# Reading a nanobody interface on a DUF2019 domain

The surface covered here is mostly helical: a greasy, aromatic patch with polar groups along its edges and an acidic residue at one end. It belongs to a DUF2019 domain-containing protein from Eubacteriales, and the binder is a nanobody of 112 residues. Every structure and every effect described below is a model's prediction; the effects are likely, but none has been checked by experiment.

Target sequence: MSDINAIILEFVDASINNGIAQENGNSNQANKFYRVIQKKIKWLNEHGEICNPIFLKLLHHENDYVRYYTACALLHAKNNDALDTLLALTEKKGLVGFSSKMTIKEYKEGNI

Starting nanobody sequence: EVQLVESGGGLVQAGGSLRLSCVASGIDIGLIRIAWYRQPPGNERDWVATIVGKKIYYADSVKGRFTVSRDNAKNTLYLQMNSLEPEDTATYYCWDPMMMIWGQGTLVTVSS

Modelled complex:
Amino acid sequence: MSDINAIILEFVDASINNGIAQENGNSNQANKFYRVIQKKIKWLNEHGEICNPIFLKLLHHENDYVRYYTACALLHAKNNDALDTLLALTEKKGLVGFSSKMTIKEYKEGNI
Amino acid sequence: EVQLVESGGGLVQAGGSLRLSCVASGIDIGLIRIAWYRQPPGNERDWVATIVGKKIYYADSVKGRFTVSRDNAKNTLYLQMNSLEPEDTATYYCWDPMMMIWGQGTLVTVSS
């Protein structure tokens, strides 16, 4: 098994658990999993794997927080499917919908 | 690393006032959006207010009583809470909606 499969699995697991913590108001756990998510995204970038097809497929994952964090990671790479994913997420209730709206606003304003 | 730290919570009598601070590090608070949330004891976390650029939005329950302001030189967001009621008792959090990062919270107790 390559390091990339483990990294992506850990990213997905952390994203799902971050979403549970965010929606339950468990800010300590949300921040803990956020840091794991960022470490995995950093690894993917440093190893040239951010556009690996397995990671790209996560834009269509069933979990909204997996989709959100995948899309955010791919916005830096100017991926058009990432923007479409964020646009779809704006229709979701709760924090992920709000965060998607704010992220799109910042992207369109050139701040990210 | 992005970090938000709230302070200024405490015990106050009904009708009193309190000012909370949210100090940011790792980001420029003048360039981001920040929301205040609160979690009453044993209840879900509720939205209080959001600042986006120069626009500030308030929950109906706090409108006219709470005021958000920003001090960019101190990288600090403030929540001025006036005419406090026992129902305002909660742990207050600041939250970055793009990065989905929470502060650790500051407790406000309003006694009758």

On the target, Y65, Y68, L95, F98 and M102 supply most of the greasy surface. Q22, N31 and S99 offer polar groups, and E106 carries a negative charge. The starting nanobody meets this patch mainly with CDR3. Its M100 lies against the target's Q22, Y65, Y68, L95 and S99, while W95 and P97 cover F98. From CDR1, R33 forms a salt bridge with the target's E106. Framework residues R45 and W102 add hydrogen bonds near the target's G25, Q22 and N31.

Each variant below is compared with the template, meaning the best design so far. Its swaps carry forward only when it becomes the new template.

## CDR1, CDR2 and the CDR3 loop

The first variant combines T50→Y in CDR2 with I101→G in CDR3. In the template, T50 makes only marginal contact with the target's F98, and I101 rests against the target's Y34. The pair is predicted to be severely damaging, so the template stays as it is. The model finds no reliable placement for either new residue, leaving no contacts to interpret. One plausible reason is that glycine gives up the greasy side chain facing Y34, but the two swaps are not separated.

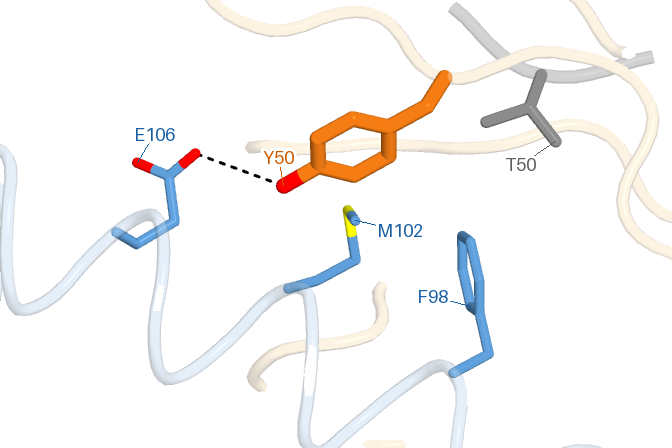
Close-up of T50→Y near the target's F98, M102 and E106, with the old side chain in gray, the new one in orange and the target's residues in blue. Only one of the repeated predictions is pictured each time, with dashes for its possible hydrogen bonds; a bond that most other predictions lack is treated as absent in the text.

Next come R33→S in CDR1 and P97→I in CDR3. R33 holds the salt bridge to the target's E106 and also touches M102. P97 lies against the target's F98 and M102, and its backbone hydrogen-bonds to S99. This variant ranks higher, and both swaps enter the template. S33 keeps only a slight contact with E106, while I97 retains the backbone bond and now touches F98, S99 and M102. Elsewhere, the binder's E1 gains a salt bridge with the target's R35. The larger greasy surface of isoleucine may help, though the pair cannot show how much each swap contributes.

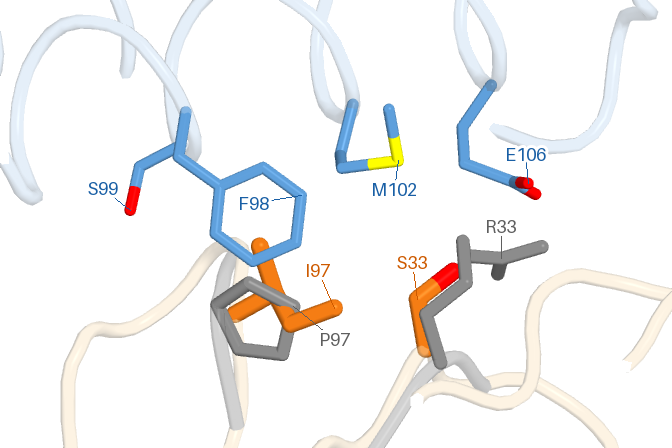
Close-up of P97→I and R33→S with the target's F98, S99, M102 and E106.

Three swaps follow: I56→T in CDR2, and M98→L and M99→R in CDR3. I56 has no steady contact with the target. M98 sits against the target's M102, T103, E106 and I112, with a backbone hydrogen bond to Y68, and M99 rests on Y34. Predicted affinity rises, and all three swaps are carried forward. L98 reproduces every contact of M98, and R99 still lies along the target's Y34. In addition, S33 now hydrogen-bonds to E106, and I101 reaches the target's N31. Leucine is as greasy as methionine, which fits the preserved contacts, but the source of the gain is not isolated.

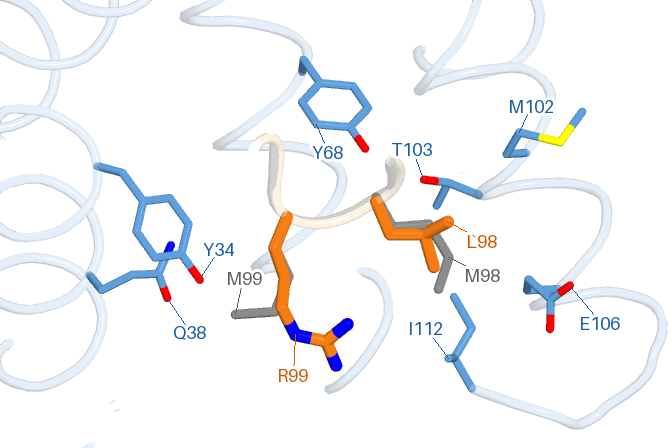
Close-up of M98→L and M99→R with the target's Y34, Y68, M102, T103, E106 and I112.

## CDR3 positions 95 to 100, with CDR1 and CDR2 alongside

A variant with four swaps takes S33→Y, V52→M, R99→F and M100→N together. In the template, S33 hydrogen-bonds to the target's E106, V52 touches M102 and R99 lies on Y34. M100 fills the space among Q22, Y65, Y68, L95 and S99, and its backbone bonds to Q22. The combination ranks far lower and is dropped. None of the four new residues can be placed with confidence. Polar asparagine is probably a poor substitute for methionine in such greasy surroundings, but the other swaps may share the blame.

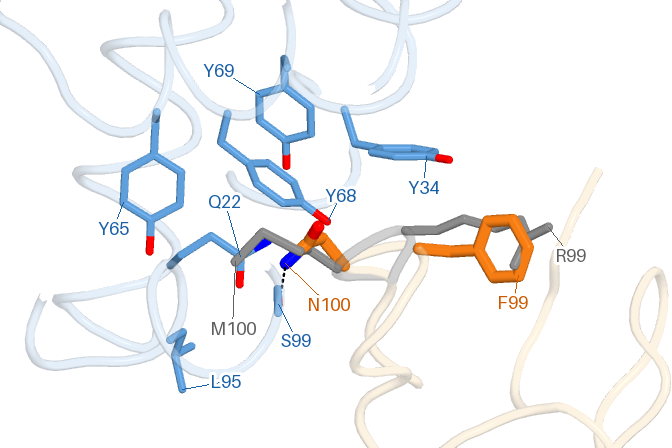
Close-up of M100→N and R99→F with the target's Q22, Y34, Y65, Y68, Y69, L95 and S99.

The following variant joins S33→R, V52→A and M100→G. The positions are familiar: S33 bonds to the target's E106, V52 touches M102, and M100 occupies the greasy patch. Predicted affinity falls steeply, and the template is unchanged. R33 does form a salt bridge with E106, but A52 has only a faint contact there. G100 loses the whole set of M100 contacts, keeping just a slight touch on the target's N31 and Y34. W95 also leaves the target's L95, and I97 loses S99. Glycine has no side chain to fill the patch, which likely matters, although this variant alone does not isolate it.

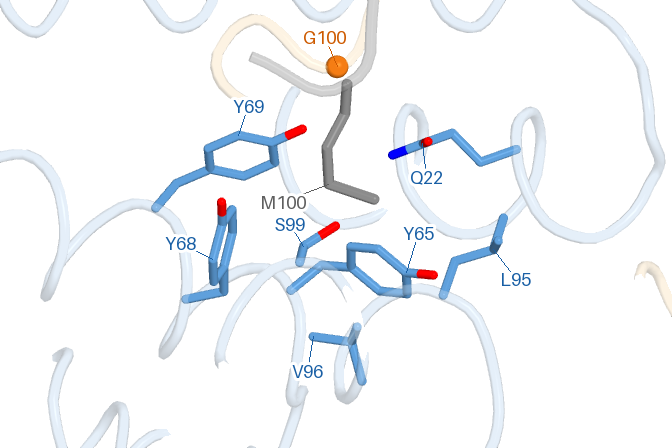
Close-up of M100→G with the target's Q22, Y65, Y68, Y69, L95, V96 and S99.

Now a single swap, R99→S. The template's R99 rests against the target's Y34. The change is expected to hurt badly, and R99 stays. The new serine still touches Y34, while the binder's S33 loses its hydrogen bond to E106. Serine is much shorter than arginine and carries no charge, so it probably covers Y34 less well. Even so, the listed contacts do not fully explain so large a drop.

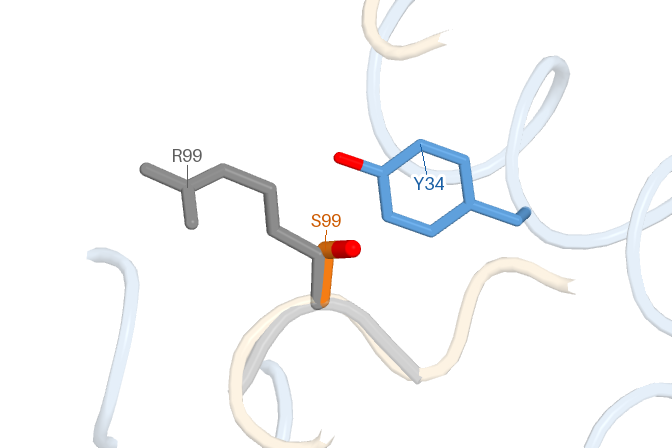
Close-up of R99→S with the target's Y34.

W95→L, also alone, changes a tryptophan that lies against the target's L95 and F98. It is predicted to be tolerated, ranking about level with the template, which is kept. The binder's new leucine makes only a light contact with the target's L95 and none with F98. Binder residue Y37 also leaves the target's L95, and M100 exchanges its contact with Q22 for one with Y69. Leucine is smaller but still greasy, which may be why the loss of contact costs little.

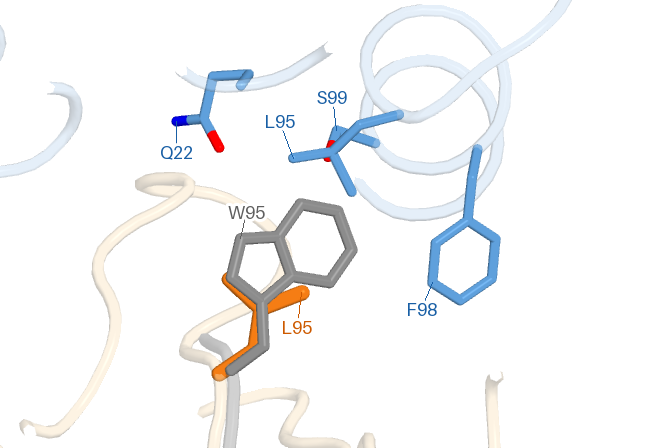
Close-up of W95→L with the target's Q22, L95, F98 and S99.

## CDR2 beside M102, and the neighbouring CDR3 residues

V52→A is tested by itself. V52 touches the target's M102 from CDR2. This variant ranks higher, and A52 joins the template. The alanine makes only slight contacts with the target's M102, K105 and E106, so the contacts do not account for the gain. A smaller side chain may simply be easier to accommodate here.

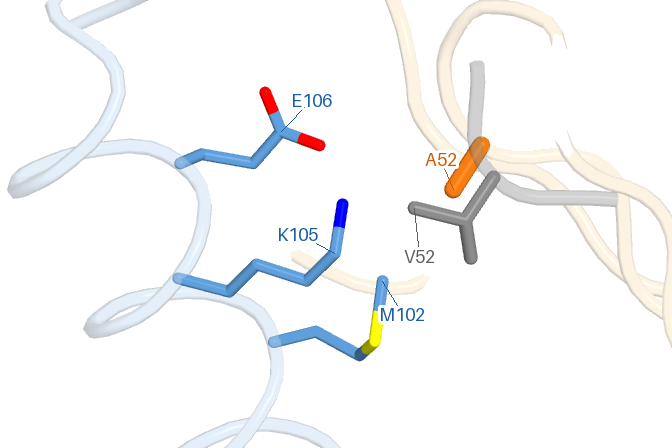
Close-up of V52→A with the target's M102, K105 and E106.

Another four-way variant brings Y57→H, I97→T, L98→R and R99→Y. Y57 has no steady contact with the target. I97 covers F98, S99 and M102, L98 spans M102, T103, E106 and I112, and R99 lies on Y34. The outcome is roughly neutral, so none of these swaps is kept. T97 bonds through its backbone to both Y68 and S99, R98 forms a salt bridge with the target's E106, and Y99 stays on Y34. The binder's R45 no longer rests on G25. The new charge pairing may offset the greasy contact lost at position 98.

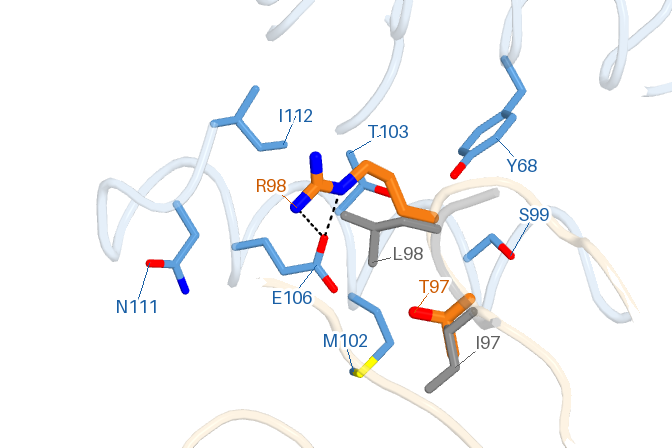
Close-up of L98→R and I97→T with the target's Y68, S99, M102, T103, E106, N111 and I112.

## The CDR3 core and the CDR1 edge

M100→E is a lone swap at the residue surrounded by the target's Q22, Y65, Y68, L95 and S99. It is predicted to be highly damaging, and M100 remains. No dependable position emerges for the glutamate. A negative charge is likely to be costly among these mostly greasy and aromatic neighbours.

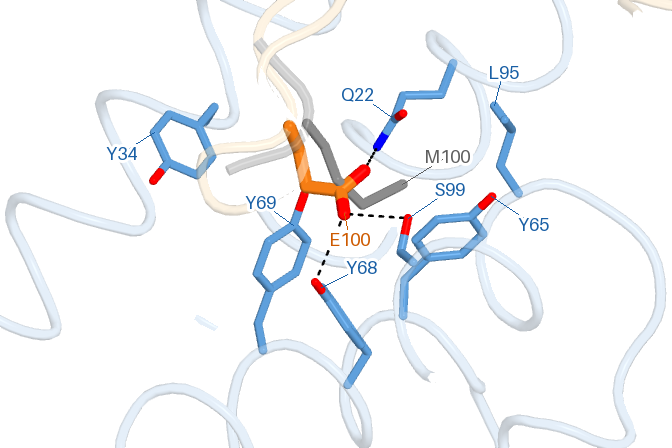
Close-up of M100→E with the target's Q22, Y34, Y65, Y68, Y69, L95 and S99.

S33→R, now on its own, replaces a serine that hydrogen-bonds to the target's E106. Predicted affinity hardly moves, and S33 is retained. R33 gains a salt bridge with E106 and a contact with M102, while the binder's A35 reaches F98 and A52 reaches M102. Against this, I97 loses its contact with S99 and I101 loses N31. The gains and losses may roughly cancel.

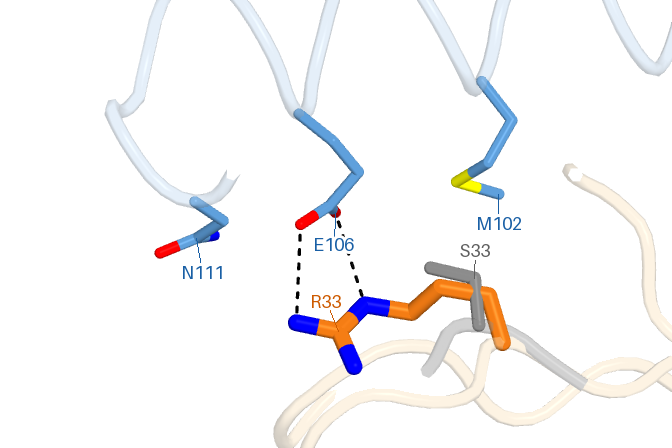
Close-up of S33→R with the target's M102, E106 and N111.

D28→P alters a CDR1 residue with no steady contact with the target. It too ranks about even with the template, which does not change. P28 makes no steady contact either, though S33 and A52 now both touch the target's M102. A near-neutral result is unsurprising for a side chain that does not meet the target.

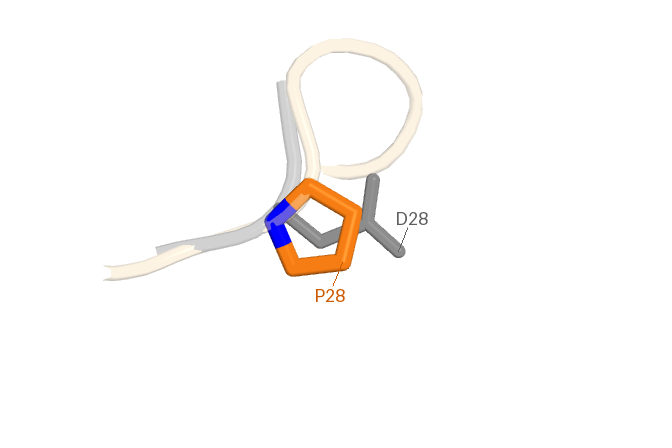
Close-up of D28→P, where no target residue is close enough to be drawn.

The next variant changes four contact residues: S33→K, I97→L, L98→F and R99→F. In the template these meet E106, the F98–M102 stretch, the M102–E106 stretch with I112, and Y34, respectively. The set ranks far lower and is rejected. K33 touches E106 without a recorded salt bridge, and L97 keeps its backbone bond to S99 but not the side-chain contact. F98 trades the target's M102 and E106 for C72, while F99 still meets Y34. The bulkier phenylalanine may suit position 98 poorly, but the contacts leave the size of the drop unexplained.

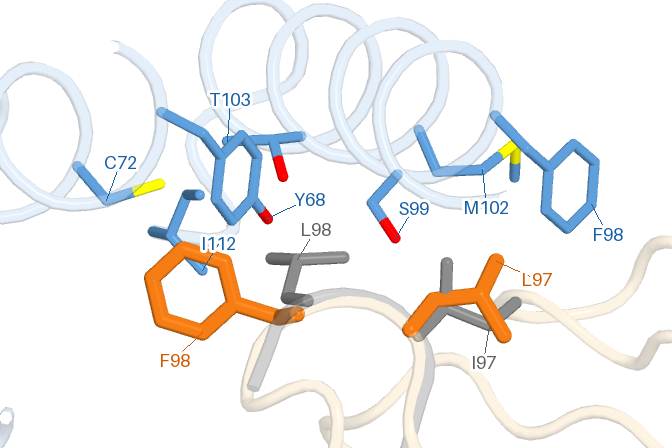
Close-up of L98→F and I97→L with the target's Y68, C72, F98, S99, M102, T103 and I112.

L98→W, R99→W and M100→I come together next, again replacing the residues that cover the target's M102–E106 stretch, Y34 and the central greasy patch. This combination is expected to hurt strongly, leaving the template in place. None of the three new side chains settles into a trustworthy position. Two bulky tryptophans side by side may be hard to fit, but isoleucine at position 100 could also contribute.

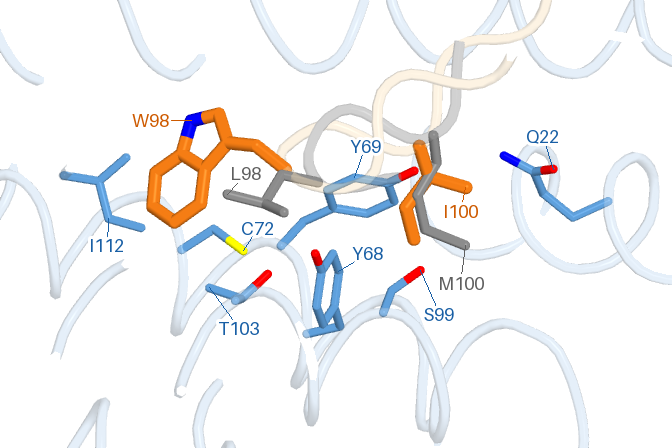
Close-up of M100→I and L98→W with the target's Q22, Y68, Y69, C72, S99, T103 and I112.

W95→Y is paired with I97→L. W95 covers the target's L95 and F98, and I97 touches F98, S99 and M102. Predicted affinity drops sharply, and both original residues stay. Y95 keeps the target's L95 but loses F98, while L97 loses its side-chain contact with S99 and keeps the backbone bond. Tyrosine's polar hydroxyl may fit less well on this greasy surface, yet neither swap can be singled out.

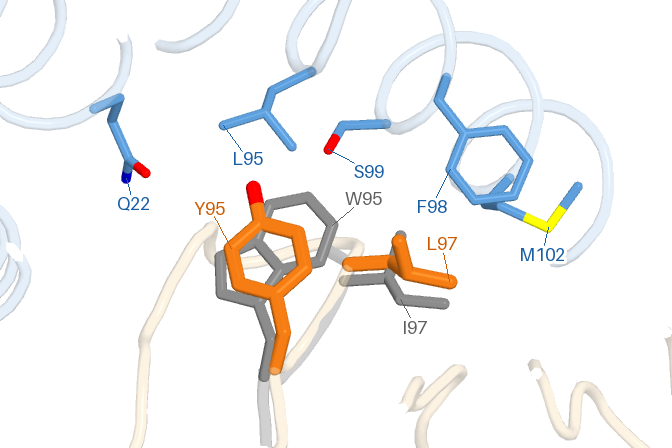
Close-up of I97→L and W95→Y with the target's Q22, L95, F98, S99 and M102.

Finally, I32→L and S33→R in CDR1 are combined with K55→S and Y57→E in CDR2. Only S33 has a steady contact with the target, its hydrogen bond to E106. The variant is predicted to be advantageous, and all four swaps enter the template. R33 restores the salt bridge to E106 and touches M102, with A35 on F98 and A52 on M102. L98 gives up I112, and I101 gives up N31. Charge pairing at E106 probably contributes, but S33→R alone was about neutral, and the other three residues touch nothing steadily, so the contacts do not explain the full gain.

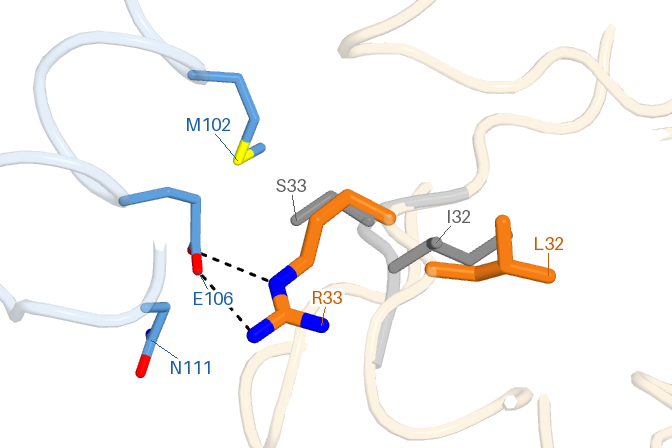
Close-up of S33→R and I32→L with the target's M102, E106 and N111.

This last template is the best design overall, and it is predicted to bind far better than the starting nanobody.

Final nanobody sequence: EVQLVESGGGLVQAGGSLRLSCVASGIDIGLLRIAWYRQPPGNERDWVATIAGKSTEYADSVKGRFTVSRDNAKNTLYLQMNSLEPEDTATYYCWDILRMIWGQGTLVTVSS

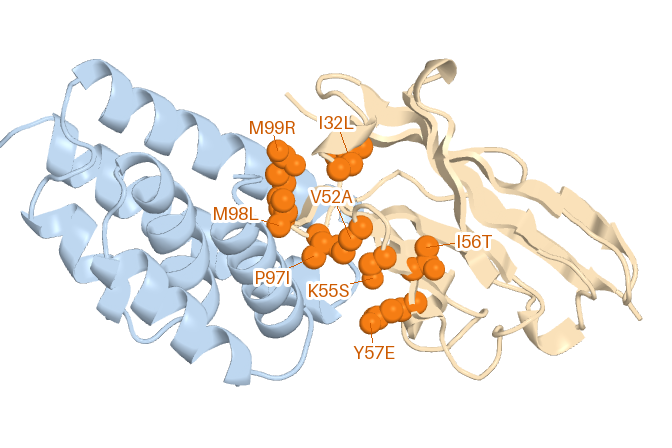
The whole final complex, with the target in pale blue, the binder in pale orange and the side chains that differ from the start as orange spheres.

## What this target wants from a binder

The predictions favor a greasy CDR3 core anchored by M100. Glutamate there is strongly damaging on its own, and glycine, asparagine and isoleucine appear only in variants that fall steeply. Position 95 favors a greasy side chain: leucine is tolerated in place of tryptophan, while tyrosine has been seen only in a poor pair.

At position 97, isoleucine covers the target's F98 and M102 while the backbone bonds to S99. Threonine is tolerated in company, but leucine occurs only in two poor combinations. Position 98 suits leucine, and arginine is acceptable within a neutral set. Phenylalanine and tryptophan there are best treated with caution, since neither was tested alone. Position 99 needs more reach than serine provides, and arginine serves well against the target's Y34.

Around the target's E106, position 33 accepts either serine or arginine. Arginine offers the salt bridge, but its benefit seems to depend on the surrounding sequence. At position 52, small alanine is favored over valine. Framework contacts from E1, R45, W102 and Q104 complete the modelled interface and are sensible to preserve. Above all, the predictions advise against placing a charge at position 100 or shortening position 99 to serine.